# A nanobody against ribosomal protein uL22

The target was large ribosomal subunit protein uL22 from a Planctomycetota bacterium: MEFRAIHRYAHISASKARPAADLIRGQDANSALLLLRGHPSRGAAFFRKVLESAIANAGQNEAVDVNTLRVADARVDGGPLVHGRQRFRSGTMGRAMPIRRRTAHLAVVLAEGGAPEPGKEKGK

The starting binder was a nanobody: QLQLVESGGGLVQAGGSLRLSCTASGSTNPMGWFRQGPGKEREFVAVINWSGDRTYYVDSVKGRFTISRDNAKNTLYLQMNSLKSEDTAVYYCAALSRGNNMYAYWGKGTRVTVSS

The two are predicted to dock like this:
Amino acid sequence: MEFRAIHRYAHISASKARPAADLIRGQDANSALLLLRGHPSRGAAFFRKVLESAIANAGQNEAVDVNTLRVADARVDGGPLVHGRQRFRSGTMGRAMPIRRRTAHLAVVLAEGGAPEPGKEKGK
Amino acid sequence: QLQLVESGGGLVQAGGSLRLSCTASGSTNPMGWFRQGPGKEREFVAVINWSGDRTYYVDSVKGRFTISRDNAKNTLYLQMNSLKSEDTAVYYCAALSRGNNMYAYWGKGTRVTVSS
Repeated sequence: MEFRAIHRYAHISASKARPAADLIRGQDANSALLLLRGHPSRGAAFFRKVLESAIANAGQNEAVDVNTLRVADARVDGGPLVHGRQRFRSGTMGRAMPIRRRTAHLAVVLAEGGAPEPGKEKGK
Repeated sequence: QLQLVESGGGLVQAGGSLRLSCTASGSTNPMGWFRQGPGKEREFVAVINWSGDRTYYVDSVKGRFTISRDNAKNTLYLQMNSLKSEDTAVYYCAALSRGNNMYAYWGKGTRVTVSS
């Protein structure tokens, strides 16, 4: 069983978000959450919230033990440019052009049962 | 309130080893080590899940550092080998509590200085 959360149109560029996704992909959910809480990047802050939402979604199912969940996938897709607030350039007067800001879509997929990776015996 | 107390920091020459310890006042879920070097932001070093069977490391310490835990003693360890000057930092123990509260708890840190 899989559980998902998505933050669409997050106000962060894909390139700034992707390192956090790479750090947590494949980890158990609780370890990933601790890692993100200690990591100071904006990408970590965004992914922490997405991970918390995915864990909360899984926790609504009483048959699910959230302590067995792992991050099966963490994705970053580029989003559309959006207008930012205006600002003035150094040394100039008058209206500045709006700055277009990058967005990203951030997704976390949690799966049950952190099975051992290849090369580990699970018994017969 | 979960309390974490680090120990084992000190001054060591490059190529040397240290073992850090962190004792928790109660049951924890994952535990981990973070560090902050002079003039740098805090960074992830290593994390270990509550059962101890999964560990995760930042690339710069892989093969040199080993994280482990003893749940009977509520104690987290970091064995640091082949130390480099870049490893000079204050090392912080961190943990999530065992309950459903997902707050992270932090120790006061232990200083590691690696002289060249």

The site centred on a target helix bearing polar N30 and S31, then leucines L33, L34 and L35, and ending at R37 and G38. Binder F34, F44 and L96 lay against the leucines, while Y56 reached the preceding loop at target Q27 and D28. Numbering is sequential along each chain and follows no antibody scheme.

All structures and outcomes here were computed predictions, with nothing measured in a laboratory. Each mutant was made from the working design, the best so far, and compared with it.

## Along the leucine-rich helix

The first mutant combined D53M and A94W. D53 had no stable contact, and A94 grazed target L34. The modelled interface deteriorated sharply, leaving no reliable pose. Tryptophan may have been too bulky beside the helix, although the two mutations were not separated.

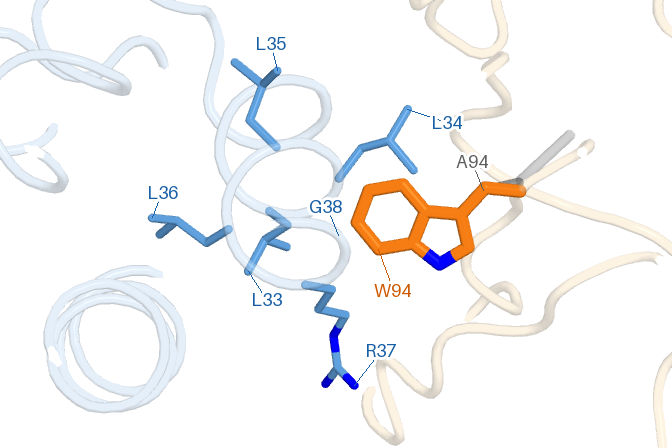
A94W near target L33 to G38, with the old side chain gray, the new one orange and target residues blue. The close-ups each come from a single predicted structure, whose polar contacts are dashed; the description keeps to bonds found in a majority of the models.

L96Y and M102I changed a leucine that rested on target L33 and L34 and a methionine whose backbone hydrogen-bonded to target R37. Again the modelled interface deteriorated greatly. The binder could not be placed with confidence, perhaps because the ring crowded the helix or the branched isoleucine disturbed that bond.

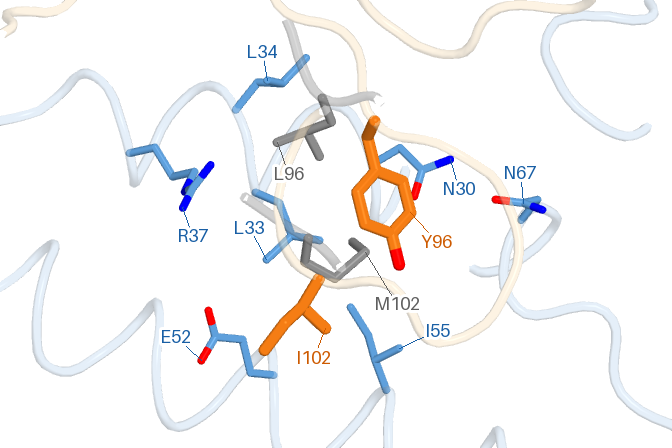
L96Y and M102I with target L33, L34 and R37.

## The start of the helix and its flanks

Y56T came with N101I. Y56 had lain against target Q27 and S31 and hydrogen-bonded to the side chain and backbone of D28, whereas N101 had no steady partner. The modelled interface improved, and both mutations entered the working design. T56 hydrogen-bonded to target Q27, and I101 settled on target N30 and L33. Binder V47 also gained target L35, and M102 gained E52. New hydrophobic burial at 101 plausibly contributed.

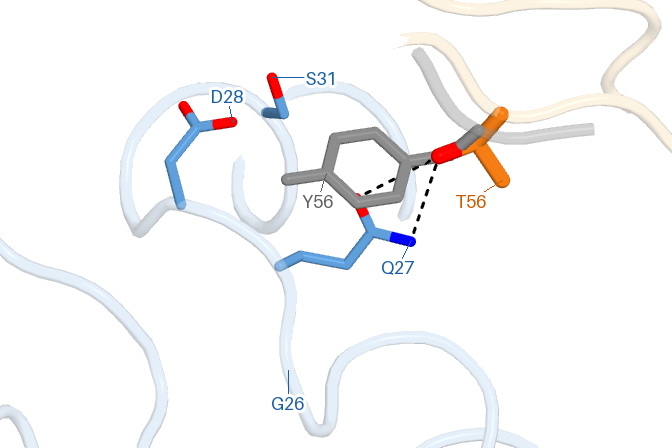
Y56T beside target Q27, D28 and S31.

The next mutant paired P30A with the reversion T56Y. P30 had touched target N30, S31 and L34, and T56 had bonded to Q27. This time the modelled interface deteriorated. Tyrosine recovered its former contacts, but A30 lost target S31, I101 lost L33 and M102 lost E52. The ring may have shifted the binder at the expense of the loop carrying I101.

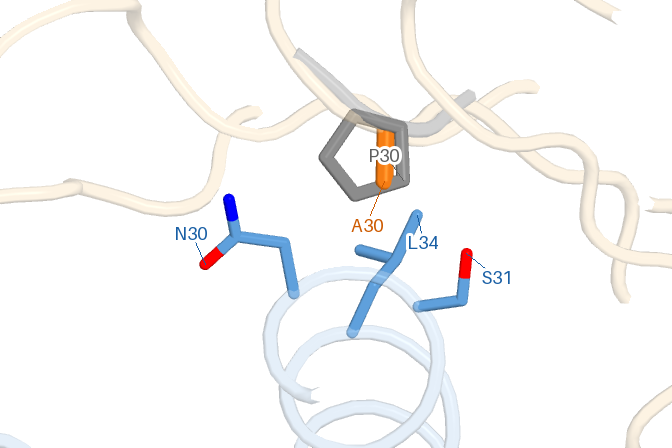
P30A beside target N30, S31 and L34.

P30A was then combined with G99D, replacing the same proline and a glycine with no lasting contact. The modelled interface improved, and both were carried forward. A30 touched only target N30, D99 found no steady partner, and V47 lost target S31, so the contacts did not explain the gain. The result did cast suspicion on T56Y in the previous mutant.

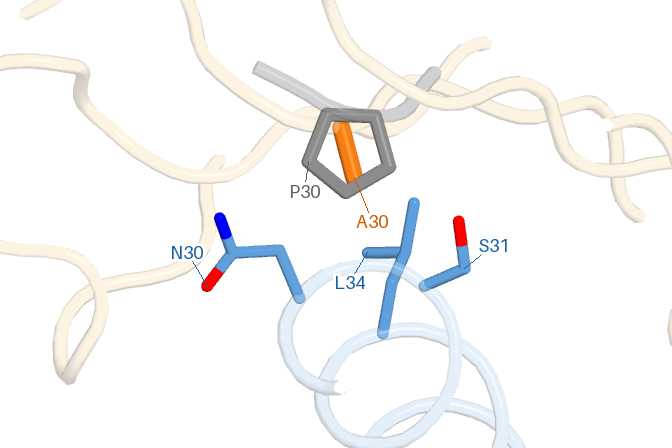
P30A in the mutant carrying G99D, with target N30, S31 and L34.

N29Y and M102F introduced two rings. Binder N29 had hydrogen-bonded to target N30 and N67, while M102 lay on target E52 and I55 and bonded to R37. Deterioration of the modelled interface followed. Y29 kept the bond to N67 but lost that to N30, and F102 added L33 to the methionine's contacts. Further contacts appeared elsewhere, so the lost bond or a poorer fit presumably outweighed the extra packing.

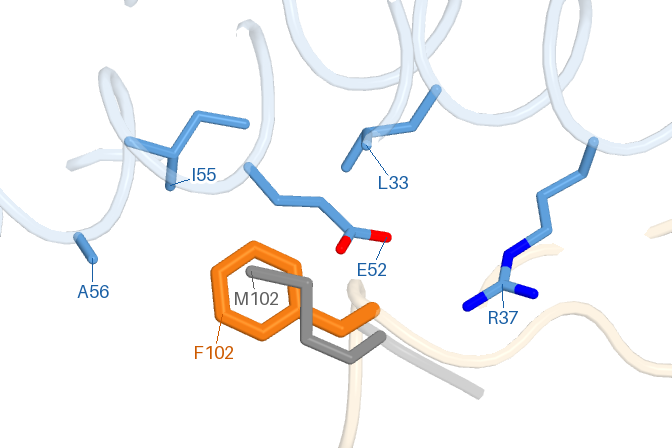
M102F among target L33, R37, E52 and I55.

## The middle of the helix

L96S and S97G shortened adjacent residues. L96 had covered target N30, L33 and L34, and S97 had no regular contact. With this pair the modelled interface improved, and the working design took both. S96 hydrogen-bonded to target N30, while G97 remained without a partner. Binder F44 gained a backbone-to-backbone hydrogen bond with target G38, though W106 lost its contact there. A smaller side chain and a more flexible loop may have let the binder settle differently on the helix.

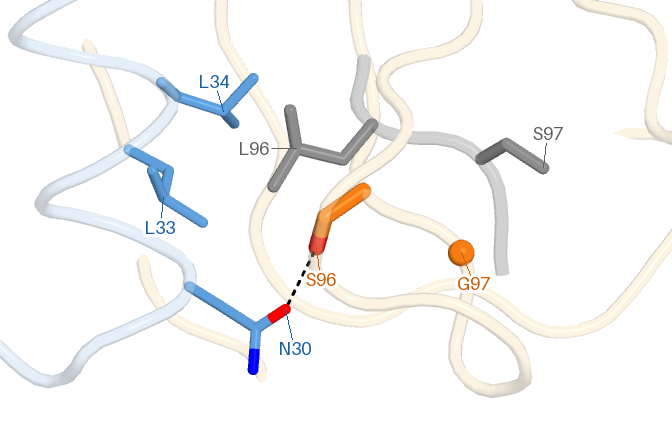
L96S and S97G with target N30, L33 and L34.

N29R and V47L altered an asparagine bonded to target N30 and a valine seated on target S31, L34 and L35. The modelled interface deteriorated severely. R29 touched N30 and N67 without the hydrogen bond. L47 kept the valine's partners, but F44 lost target L23 and G38, including the backbone bond. Either longer side chain could have displaced the binder.

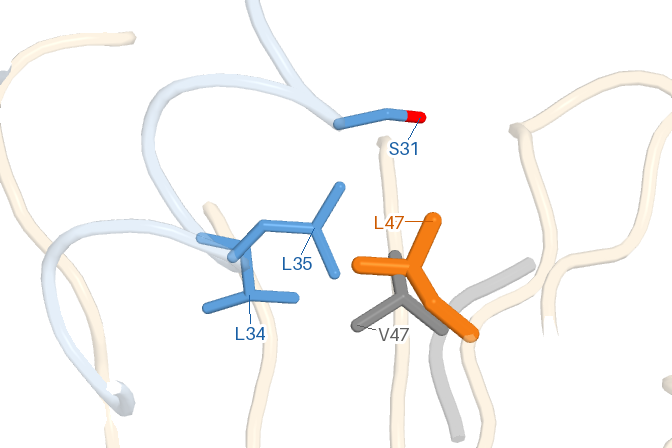
V47L against target S31, L34 and L35.

S96W and A104E replaced the serine bonded to target N30 and an alanine resting on target R37. A steep deterioration left the modelled interface without a dependable pose. Although glutamate can pair with arginine, both positions may have lacked room for larger residues.

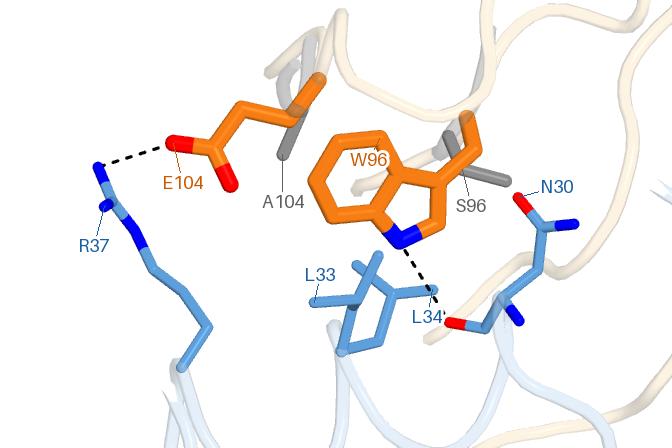
S96W and A104E with target N30, L33, L34 and R37.

V47I accompanied I48D. V47 had contacted target S31, L34 and L35, while I48 only brushed S31. The modelled interface deteriorated markedly. I47 kept the leucines but lost S31, D48 had no stable contact, and binder R54 lost its hydrogen bond to target Q27. This framework isoleucine usually points into the nanobody core, where a charge could have distorted the binding face.

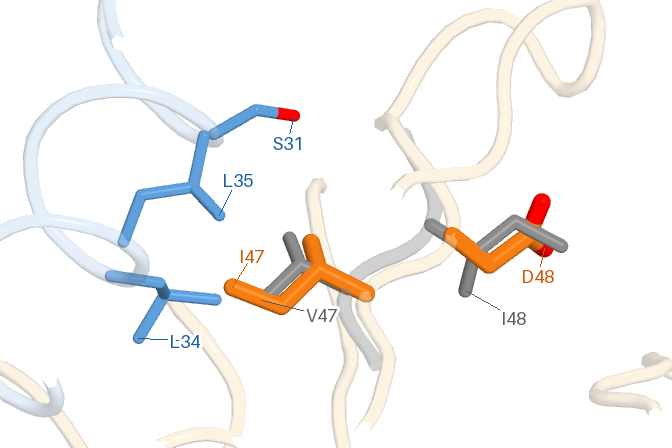
V47I and I48D near target S31, L34 and L35.

In the mutant with A30Y and V47R, the old alanine had touched target N30 and S31, and the valine S31, L34 and L35. Here the modelled interface deteriorated drastically, and no trustworthy pose emerged. Crowding at either position, or a charge against the leucines, was a likely cause.

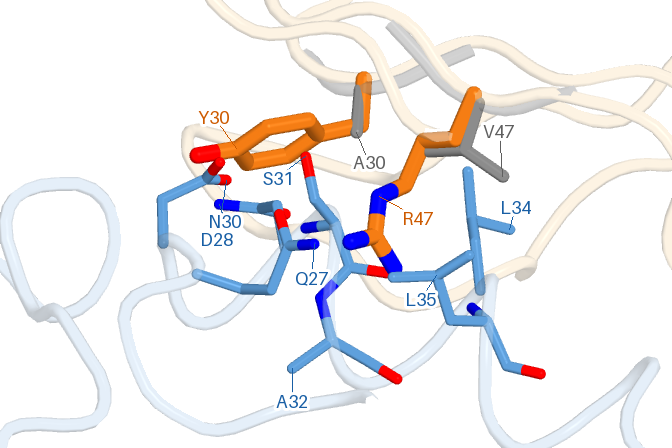
V47R and A30Y laid onto the earlier design's pose, with target N30, S31, L34 and L35.

## The patch around target L33 and I55

A30Q was tried with I101Y. A30 had sat on target N30 and S31, and I101 by now nestled among target A29, N30, L33, I55 and V66. The modelled interface deteriorated heavily, with no confident placement of the binder. Tyrosine may have overfilled the hollow, although glutamine could also have crowded the helix.

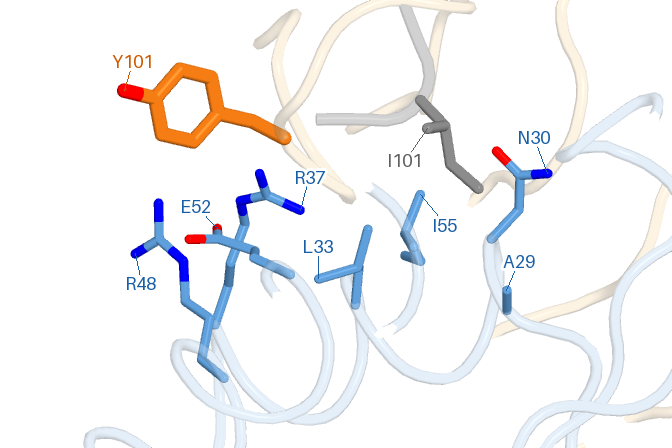
I101Y laid onto the earlier design's pose, with target A29, N30, L33 and I55.

T56Y and I101D changed that same isoleucine and a threonine that bonded to target Q27 and touched L35. The result was a large deterioration of the modelled interface. D101 held none of the isoleucine's contacts, Y56 scarcely reached Q27, and F44 lost its bond to target G38. The cost of burying a carboxylate probably kept aspartate off this largely nonpolar patch, though the tyrosine may have shared the blame.

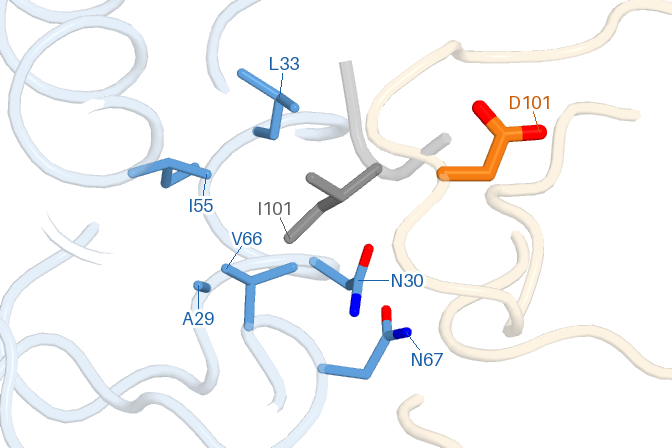
I101D near target A29, L33, I55 and V66.

T56Y, at that same threonine, was also paired with M102L. M102 had stretched across target E52, I55 and A56, with its backbone bonded to R37. The modelled interface deteriorated sharply. L102 kept all but A56, while Y56 lay on target L23 and L35 without the bond to Q27. Leucine's shorter reach and the missing bond could both have mattered.

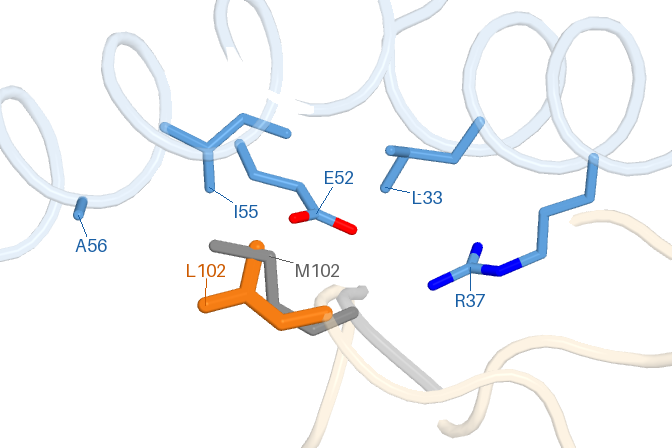
M102L with target R37, E52, I55 and A56.

## The loop around target Q27

R54K and Y103D replaced an arginine that lay against and hydrogen-bonded to target Q27 and a tyrosine that skimmed target R37. The modelled interface deteriorated. K54 still touched Q27 but made no hydrogen bond, and D103 formed no steady contact with R37 despite their opposite charges. Lysine may have been a poor substitute for arginine's broad hydrogen-bonding group.

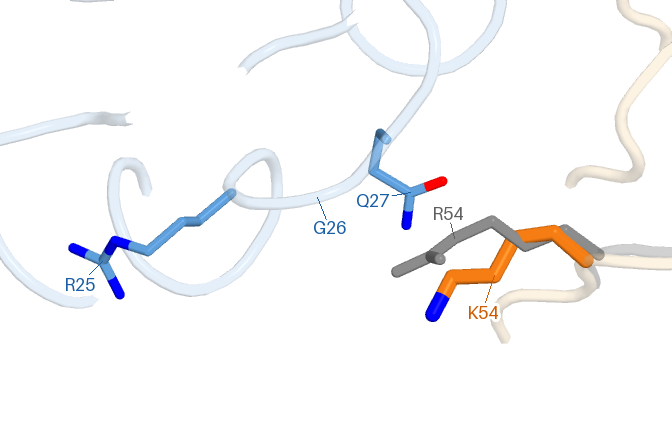
R54K beside target R25, G26 and Q27.

R54Q and A94L changed the same arginine and the alanine that grazed target L34. This pair also made the modelled interface deteriorate. Q54 touched target Q27 and bonded to the backbone of G26 and D28, and L94 met L34, but S96 lost its packing against target N30. The new contacts apparently did not repay the losses at Q27 and N30.

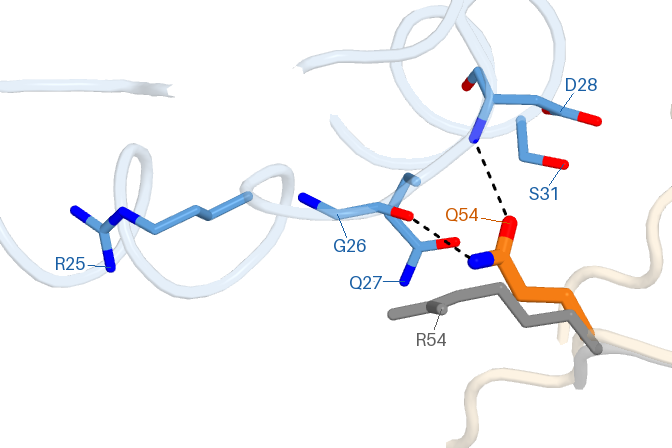
R54Q beside target G26, Q27 and D28.

## The whole interface

The best design carried P30A, Y56T, L96S, S97G, G99D and N101I. Its modelled interface was confidently predicted and greatly improved over the start.

Its sequence was: QLQLVESGGGLVQAGGSLRLSCTASGSTNAMGWFRQGPGKEREFVAVINWSGDRTTYVDSVKGRFTISRDNAKNTLYLQMNSLKSEDTAVYYCAASGRDNIMYAYWGKGTRVTVSS

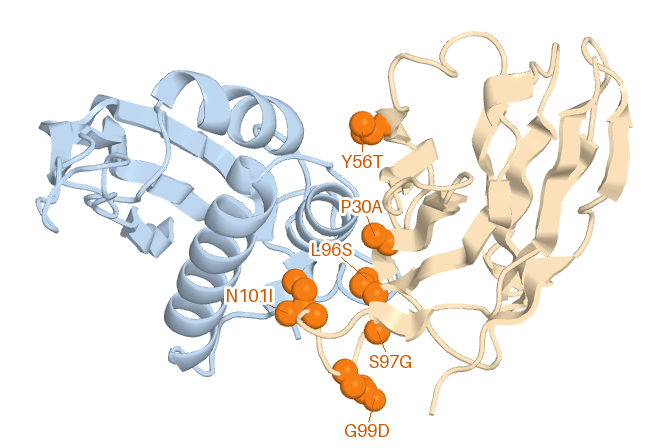
The final complex, with the target pale blue, the binder pale orange and the side chains changed from the start as orange spheres.

The predictions favored closely fitted hydrophobic side chains: F34, F44 and V47 over target L34 and L35, I101 in the hollow by target L33, I55 and V66, and a flexible M102 reaching target E52 to A56. Around these they favored hydrogen bonds from N29 and S96 to target N30, from R54 and T56 to target Q27, and from the backbones of F44 and M102 to target G38 and R37.

Small residues were preferred at binder positions 30, 94, 96 and 104. The changes to avoid were added bulk there or at 47, longer residues at 29, tyrosine at 56, a ring or negative charge at 101, and aspartate at 48. Because the mutations came in pairs, each of these preferences remained an inference, but extra contacts alone were no guide to a better modelled interface.